Target, an antirestriction protein from Burkholderia: MIAANSAEQRDINARLVGTAQRSRFLVDLFGTRLSIAGEARVFGCARRLSTDYTGGYWNFYRLPNGSGYLAPEVPPASGKFDVCIAANSYEGSVSADAFGIIVTSYVLNGLVFDLAQRRLDCDVLADKYHALVNYAKQHDERIEILRAID

Starting binder, a 124-residue nanobody: QVQLQESGGGLVQAGGSLRLSCAASGRTSLIFLMGWFRQAPGKEREFVAAIKWDSGRTYDADSVKGRFAISRDNAKNTVYLQMNSLKPEDTAVYYCAARAGLFGYSTAERYNYWGQGTQVTVSS

Structure prediction before any mutation:
């Protein structure tokens, strides 16, 4: 597979998940037992990180490295989400795509922490988190994304 | 799971230096944050210093700022606490801790994995 690709930048691009594959995507990202809870945490986290978030449809994206993320389909009227994170004093404005990466990263990390506290296996979720962050390091908005999740 | 083993504790005279080490083993990909806490007899466990595993960003308690420095060697899965200008009030059992989450660096209850502790005694 890797040898068949002609351009590395195209190999790292996110791919939109079709409607029929959304449930499978959530299972692949969060695992069978946490797929419903993981999705719900994404919406809750979005509400906490930005007052601009008022609901709406979310696109799901697969990454070639095996991770993925969810992102709002439609940005706010201003075109960007204002993000405020008290824990690390981050304030910034990001696209819907970057906002989704930030939110998904926090949810994955929170699930890893919760499972670790319960002494349950969290390795797959930790791998998903690290792969998403590796993708984010090459994103156009990498500086804002990495500051938000630092 | 993650296992943590401290070393480098001991007896040192006031003004002296000591370097603590904490080696992590097991599922080290679960380590997002590592830190040091200390506990003197009759007192609650106190935050000393922490370091983010991926960025290397560090945090120090005010009581040790400028005297203690936390660092990491990711290749060895090891964290160090360099302690300089030691004072008798630094006497405590020092605990290494690791957290499977990004935030909560100063709150002991937010750390998932702990070492057994190493005694540091600073004589006057």
């Amino acid at each position: 597979m890797i040898a068949a690709n002609s351009a590395e930048q195209r190999d790292i691009n996110a791919r939109l998940v079709g409607t029929a594959q959304r449930s499978r995507f959530l299972v692949d990202l969060f695992g069978t037992r946490l797929s419903i809870a993981g999705e719900a945490r994404v919406f809750g986290c979005a509400r906490r990180l930005s007052t601009d978030y008022t609901g709406g449809y979310w696109n799901f994206y697969r990454l070639p490295n095996g991770s993925g993320y969810l992102a709002p389909e439609v940005p706010p009227a201003s075109g960007k989400f204002d993000v405020c994170i008290a824990a690390n004093s981050y304030e910034g404005s990001v696209s819907a795509d970057a906002f989704g990466i930030i939110v998904t990263s926090y949810v994955l990390n929170g699930l890893v922490f919760d499972l670790a506290q319960r002494r349950l296996d969290c390795d797959v979720l930790a791998d998903k988190y690290h792969a998403l962050v590796n993708y984010a390091k090459q994103h156009d908005e990498r500086i804002e994304i990495l500051r938000a999740i630092d | 799971q993650v296992q943590l083993q401290e070393s480098g504790g001991g007896l040192v005279q006031a003004g002296g230096s000591l370097r603590l080490s904490c080696a992590a083993s097991g599922r080290t990909s679960l380590i997002f944050l590592m830190g040091w806490f200390r506990q003197a007899p009759g007192k609650e466990r106190e935050f000393v210093a922490a370091i983010k595993w991926d960025s290397g960003r560090t945090y120090d308690a005010d009581s040790v700022k400028g005297r203690f420095a936390i660092s990491r060697d990711n290749a060895k899965n090891t964290v160090y606490l360099q302690m300089n200008s030691l004072k008798p009030e630094d006497t405590a059992v020092y605990y290494c801790a690791a957290r499977a989450g990004l935030f909560g660096y100063s709150t002991a209850e937010r750390y998932n994995y702990w070492g057994q502790g190493t005694q540091v005694t600073v004589s006057s």

The site is largely helical, and the nanobody reaches it with all three binding loops. CDR1 lies against the target's C122, D123, Y129 and H130, while CDR2 meets its last residue, D150. CDR3 runs along the target's Y106, N109, F113 and Q117, and also touches its loop residues A87 and N88. Numbering is sequential along each chain and follows no antibody scheme.

All structures and outcomes here are computed, not measured. Each variant is built on the best design so far, called the current lead, and compared with it.

## Variant 1: L30I, W53L and A100L

In the binder, L30 rests on the target's C122, W53 has no steady contact, and A100 grazes the target's helix from N109 to A116. The modeled complex suggests that these swaps greatly loosen binding.

No reliable pose emerges. Leucine may be too bulky for a position so near the helix, but the other swaps could equally be responsible.

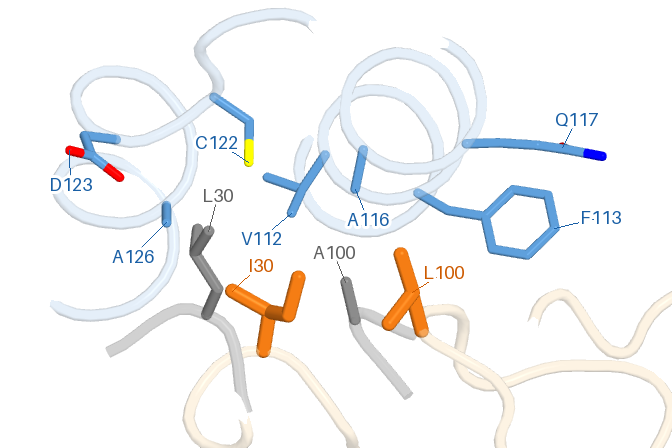
Binder swaps A100L and L30I near the target's F113 and C122, with old side chains in gray, new ones in orange and target residues in blue. Here and below, any dashes link polar atoms that lie close in one sampled model; a bond that most other predictions lack is treated as absent in the text.

## Variant 2: L102N

The binder's L102, in CDR3, packs against the target's N109 and hydrogen-bonds to it through its own backbone. With L102N, the binder is predicted to hold the target less firmly.

Asparagine keeps the backbone bond and adds hydrogen bonds to the target's Y129 and the backbone of I149. A buried amide must give up its bonds to water, so in this setting the new bonds may not repay the loss of leucine's packing.

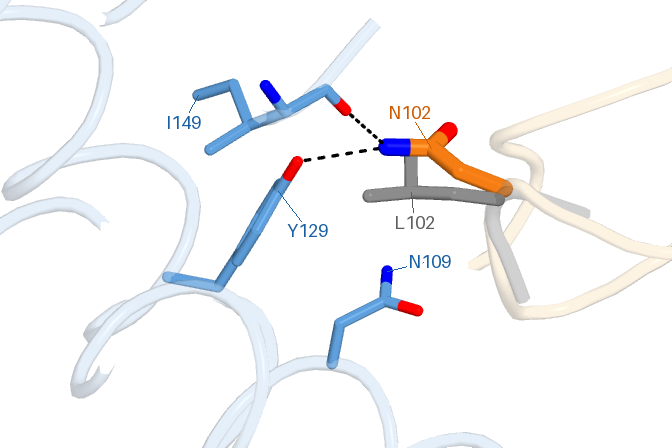
Binder swap L102N among the target's N109, Y129 and I149.

## Variant 3: R27V, F103M and Y113N

The binder's R27 forms a salt bridge with the target's D123, and its F103 sits against the target's A87, N88, Y106 and D150. Its Y113 only brushes the target's A116. Predicted binding falls far below that of the current lead.

The model cannot place this variant with confidence. Valine removes a charge pair and methionine replaces a broad ring with a flexible chain. Either could be costly, but their effects are not separated.

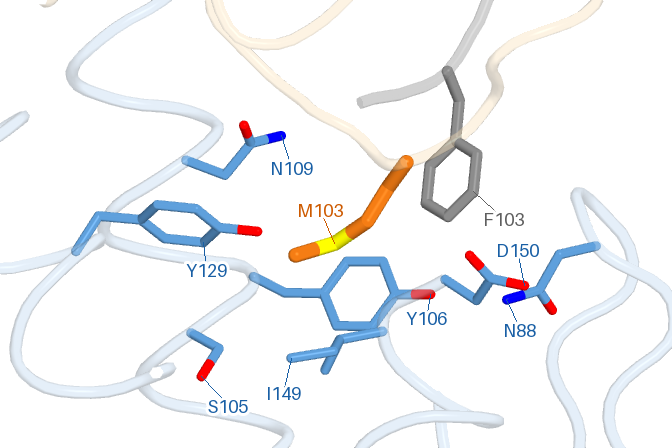
Binder swap F103M near the target's N88, Y106 and D150.

## Variant 4: R27F, N112P and Y113L

Here the binder's R27 and Y113 change along with N112, which lies on the target's F113 and hydrogen-bonds to its Q117. The model suggests that the combination binds much more loosely.

Again there is no dependable pose. Phenylalanine cannot form the salt bridge, and proline both removes the side-chain amide and restricts the backbone, so several causes are plausible.

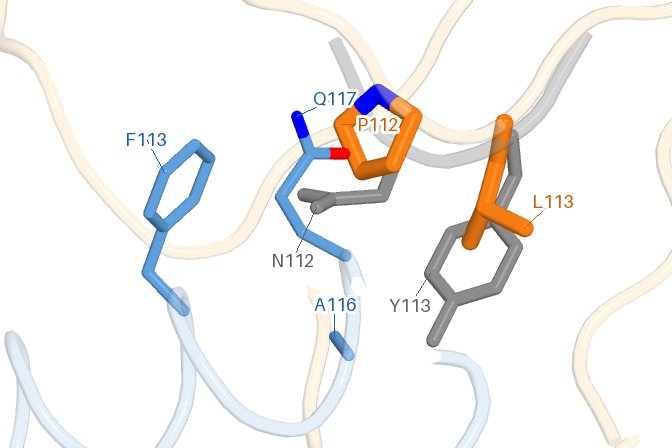
Binder swaps N112P and Y113L, laid onto the earlier design's pose, beside the target's F113, A116 and Q117.

## Variant 5: L102A

This swap cuts the binder's L102, which rests on the target's N109, down to a methyl side chain. With L102A, the binder is expected to grip the target far less firmly.

Alanine hardly reaches N109, and the backbone bond disappears. The binder's R99 also leaves the target's F113, and its F103 loses the target's N88 and D150. A substantial side chain at 102 appears to help seat the surrounding loop.

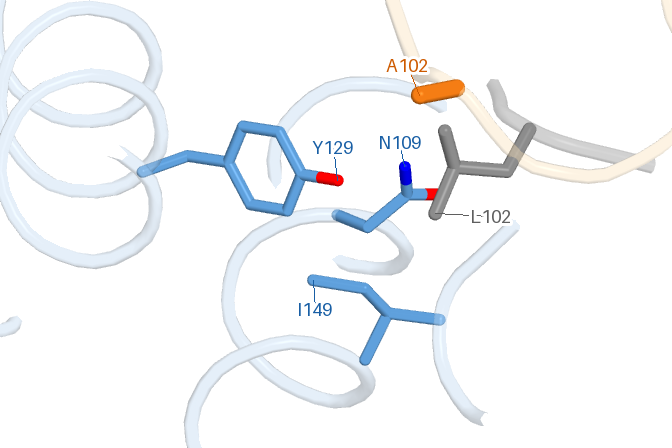
Binder swap L102A facing the target's N109, Y129 and I149.

## Variant 6: L102T and Y111M

The binder's L102, on the target's N109, becomes threonine, and its Y111, at the fringe of the target's Q117, becomes methionine. Computed binding is weaker than the current lead's.

Threonine retains the backbone bond to N109 but not the packing, and methionine stays marginal. The binder's F103 again slips off the target's N88 and D150. This resembles the alanine result and hints that threonine is too short, although Y111M may contribute.

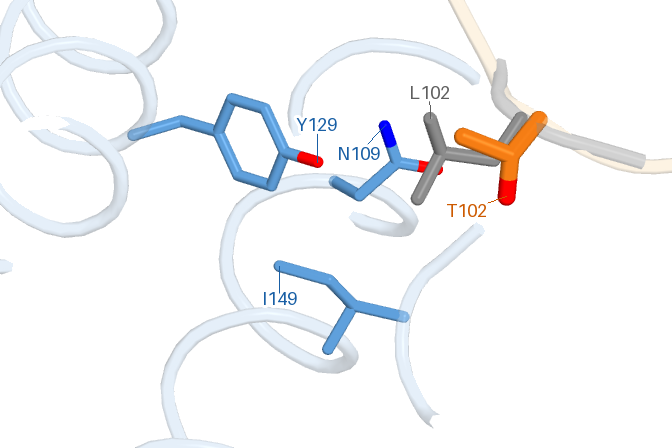
Binder swap L102T beside the target's N109, Y129 and I149.

## Variant 7: R99F

The binder's R99, in CDR3, lies against the ring of the target's F113. The modeled complex suggests that R99F tightens binding, and this variant becomes the current lead.

Phenylalanine packs on the same ring. The binder's F32 now reaches the target's V112, its L102 reaches Y106, and its A100 backbone bonds to N109, while its F103 loses contact with D150. An aromatic partner may suit F113 and settle the neighboring residues against the helix.

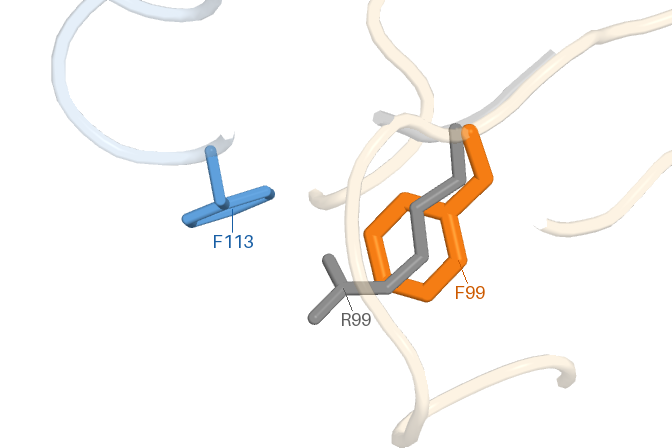
Binder swap R99F against the target's F113.

## Variant 8: F99V and A100H

The binder's F99 and A100 both touch the target's F113, and the A100 backbone bonds to the target's N109. With F99V and A100H, the predicted hold on the target is much weaker.

No convincing complex forms in the model. Valine may be too short to cover F113, and histidine may crowd the helix, as leucine might have at position 100.

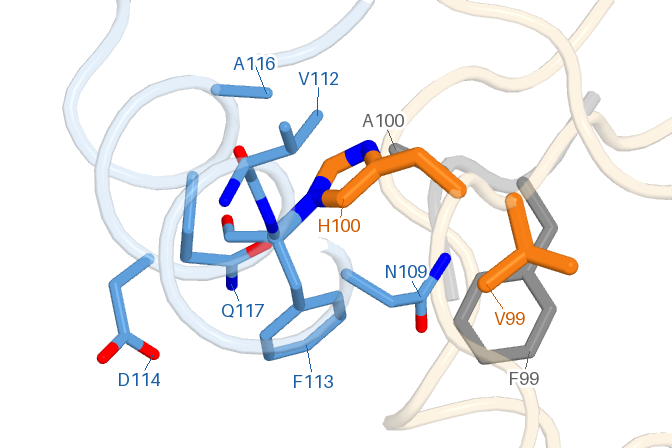
Binder swaps A100H and F99V along the target's N109, V112, F113 and A116.

## Variant 9: D54I and N112Q

The binder's D54, in CDR2, skims the target's Y129, and its N112 hydrogen-bonds to the target's Q117. Predicted binding improves, so both swaps join F99 in the current lead.

Glutamine keeps the Q117 bond, adds one to the backbone of the target's F113, and packs along F113, A116 and Q117. Isoleucine only grazes the target's Y129 and H130, and the binder's F32 loses V112. The contacts point to glutamine's extra reach as the likelier cause, but neither swap is tested alone.

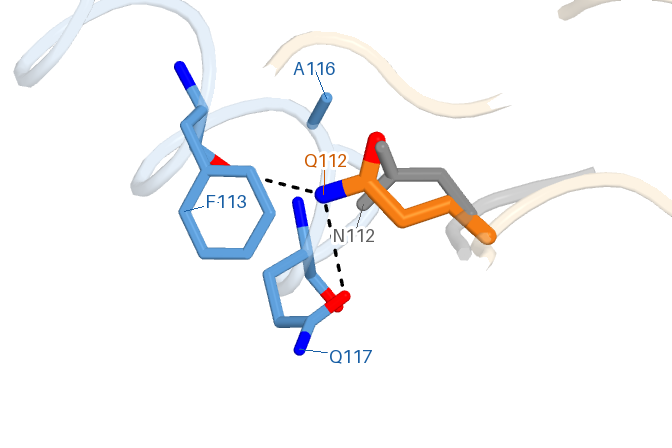
Binder swap N112Q beside the target's F113, A116 and Q117.

## Variant 10: L102N and T107V

The binder's L102 now packs on the target's Y106 and N109, while its T107 makes no lasting contact. The modeled complex suggests that this pair loosens binding sharply.

Asparagine bonds to N109 through its backbone and also to the backbone of the target's I149, and valine remains off the interface. Losing leucine's packing may matter here, or valine may disturb the loop's shape. The contacts do not explain the size of the drop.

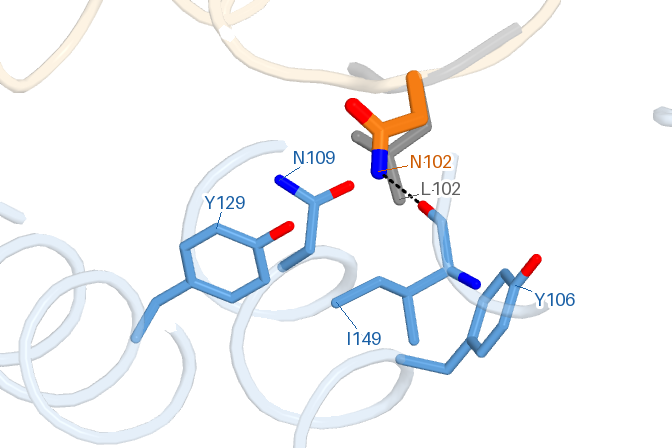
Binder swap L102N among the target's Y106, N109, Y129 and I149.

## Variant 11: S55I, L102V and R110Y

The binder's S55 hydrogen-bonds to the target's D150, its L102 lies on the target's Y106 and N109, and its R110 leans on the target's F113. With these swaps, the binder is predicted to hold on far less firmly.

Its position on the target becomes uncertain. Isoleucine has no hydroxyl to offer D150, and valine shortens position 102, but no single swap can be blamed.

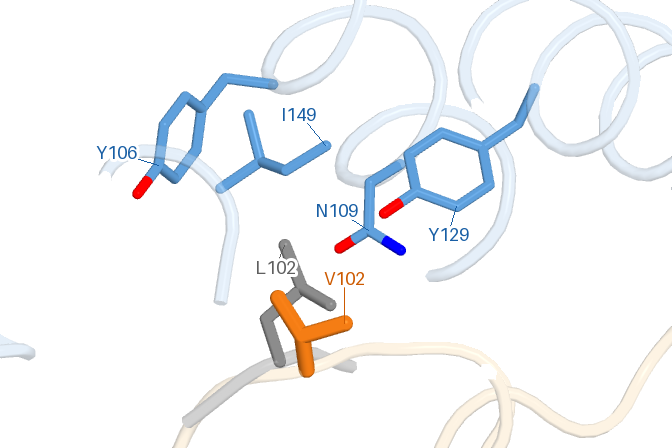
Binder swap L102V near the target's Y106, N109, Y129 and I149.

## Variant 12: S55T and L102A

The binder's S55, bonded to the target's D150, gains a methyl group, and its L102, on the target's Y106 and N109, shrinks to alanine. Expected binding drops far below the current lead's.

The model settles on no pose. L102A alone was very costly in the starting design and could account for this result, so little can be concluded about threonine at 55.

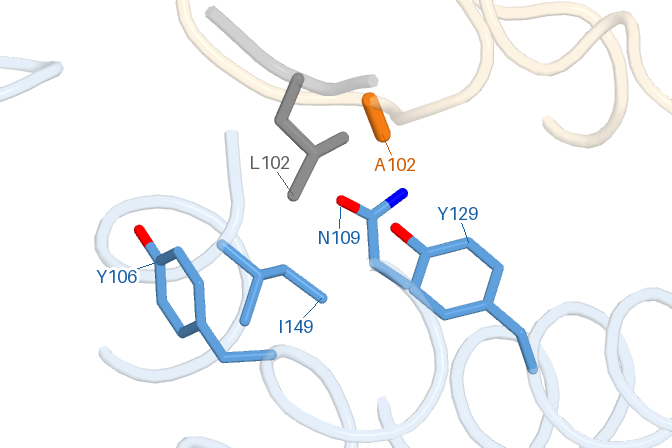
Binder swap L102A facing the target's Y106, N109, Y129 and I149.

## Variant 13: S55Y and F99P

These swaps replace the binder's S55, which bonds to the target's D150, and its F99, which covers the target's F113. The model suggests a large loss of binding.

No trustworthy pose is found. Tyrosine carries its hydroxyl much farther out than serine does, and proline removes the ring contact while constraining CDR3. Either could upset the fit.

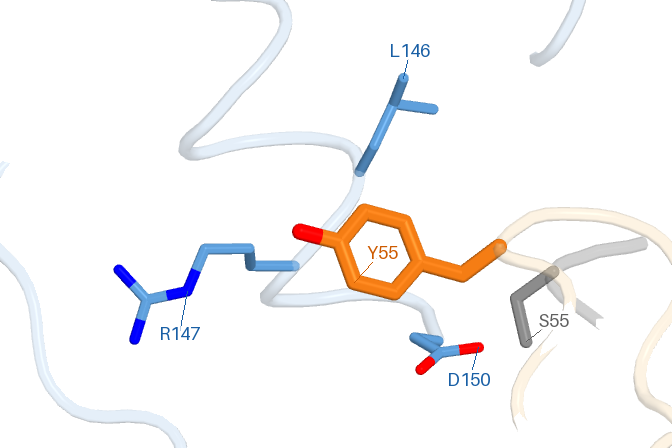
Binder swap S55Y near the target's L146, R147 and D150.

## Variant 14: L33I, F99R and L102N

The binder's L33, in CDR1, has no steady contact. Its F99 lies on the target's F113, and its L102 on the target's Y106 and N109. With these swaps, the binder is predicted to hold the target more firmly, and all three enter the current lead.

The restored arginine packs on F113, asparagine bonds to the target's N109 and I149 as before, and isoleucine stays off the interface. The binder's F32 regains the target's V112, its F103 regains D150, and its E109 backbone bonds to Q117. Some contacts go, including the bond from the binder's A100 to the target's N109.

Asparagine at 102 fared worse in variant 2, where R99 was also present, and in variant 10. Its value therefore seems to depend on the rest of the binder, here including I33, I54 and Q112. The contacts do not show which swap drives the gain.

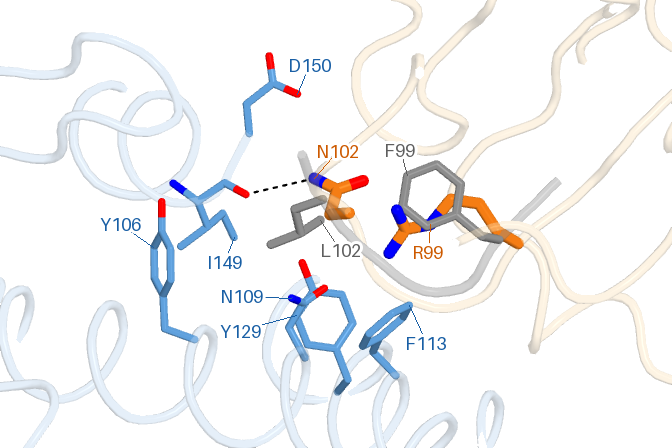
Binder swaps L102N and F99R near the target's N109, F113 and I149.

## Variant 15: K52N

The binder's K52, in CDR2, packs against the target's D150. Predicted binding weakens with K52N, and the swap is not kept.

Asparagine scarcely reaches D150. Although the binder's R57 now touches that residue, its F103 loses it, and its N102 loses the bond to the target's I149. Lysine's length and positive charge probably suit this acidic chain end and help hold CDR3 beside it.

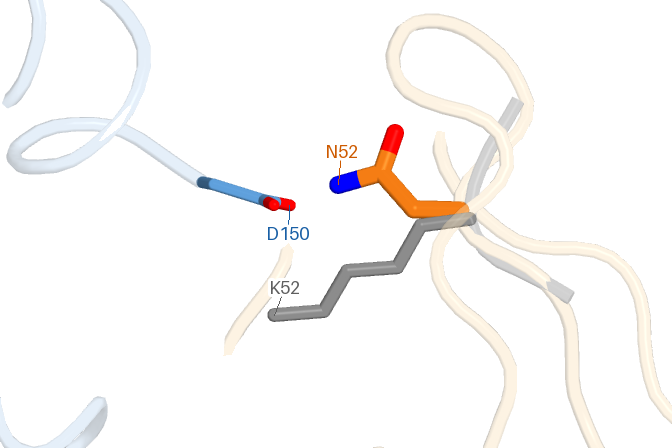
Binder swap K52N beside the target's D150.

## The final design

Variant 14 is the best design overall, and it is predicted to bind far better than the start, with a confidently modeled interface. It carries L33I, D54I, L102N and N112Q, and position 99 is back to arginine.

Final sequence: QVQLQESGGGLVQAGGSLRLSCAASGRTSLIFIMGWFRQAPGKEREFVAAIKWISGRTYDADSVKGRFAISRDNAKNTVYLQMNSLKPEDTAVYYCAARAGNFGYSTAERYQYWGQGTQVTVSS

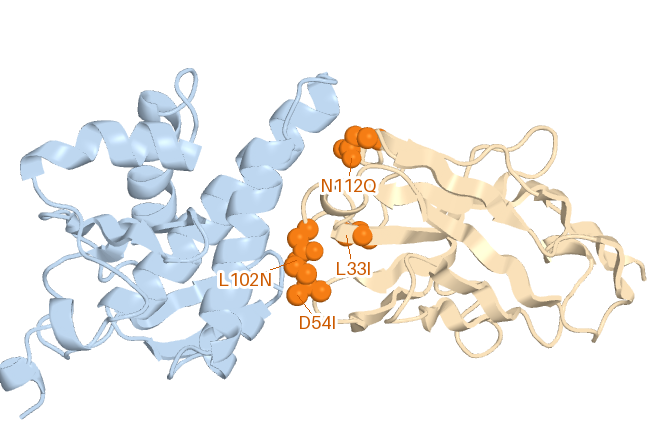
The whole final complex, with the target in pale blue, the binder in pale orange and side chains that differ from the start as orange spheres.

## What the predictions favor

At the target's acidic chain end, the predictions favor the binder's long, positive K52 against D150. The best design also keeps the small hydroxyl of S55 there, and the ring of F103 against the target's A87, N88, Y106 and D150. In CDR1, it keeps R27 paired with the target's D123 and D127, L30 on C122, and F32 on V112, Y129 and H130. Support for these residues other than K52 is indirect, since they were changed only in combinations or not at all.

Along the central helix, the target's F113 appears to want a long or aromatic partner at binder position 99, either arginine or phenylalanine depending on context. Glutamine at binder position 112 suits the target's A116 and Q117. Binder position 102 seems to need enough reach to engage the target near N109, through leucine's packing or, in the final setting, asparagine's bond to the I149 backbone.

The predictions most clearly disfavor alanine at 102 and asparagine at 52. With less certainty, they also argue against threonine or valine at 102, bulk at 100 or 55, proline at 99 or 112, and loss of the charge at 27.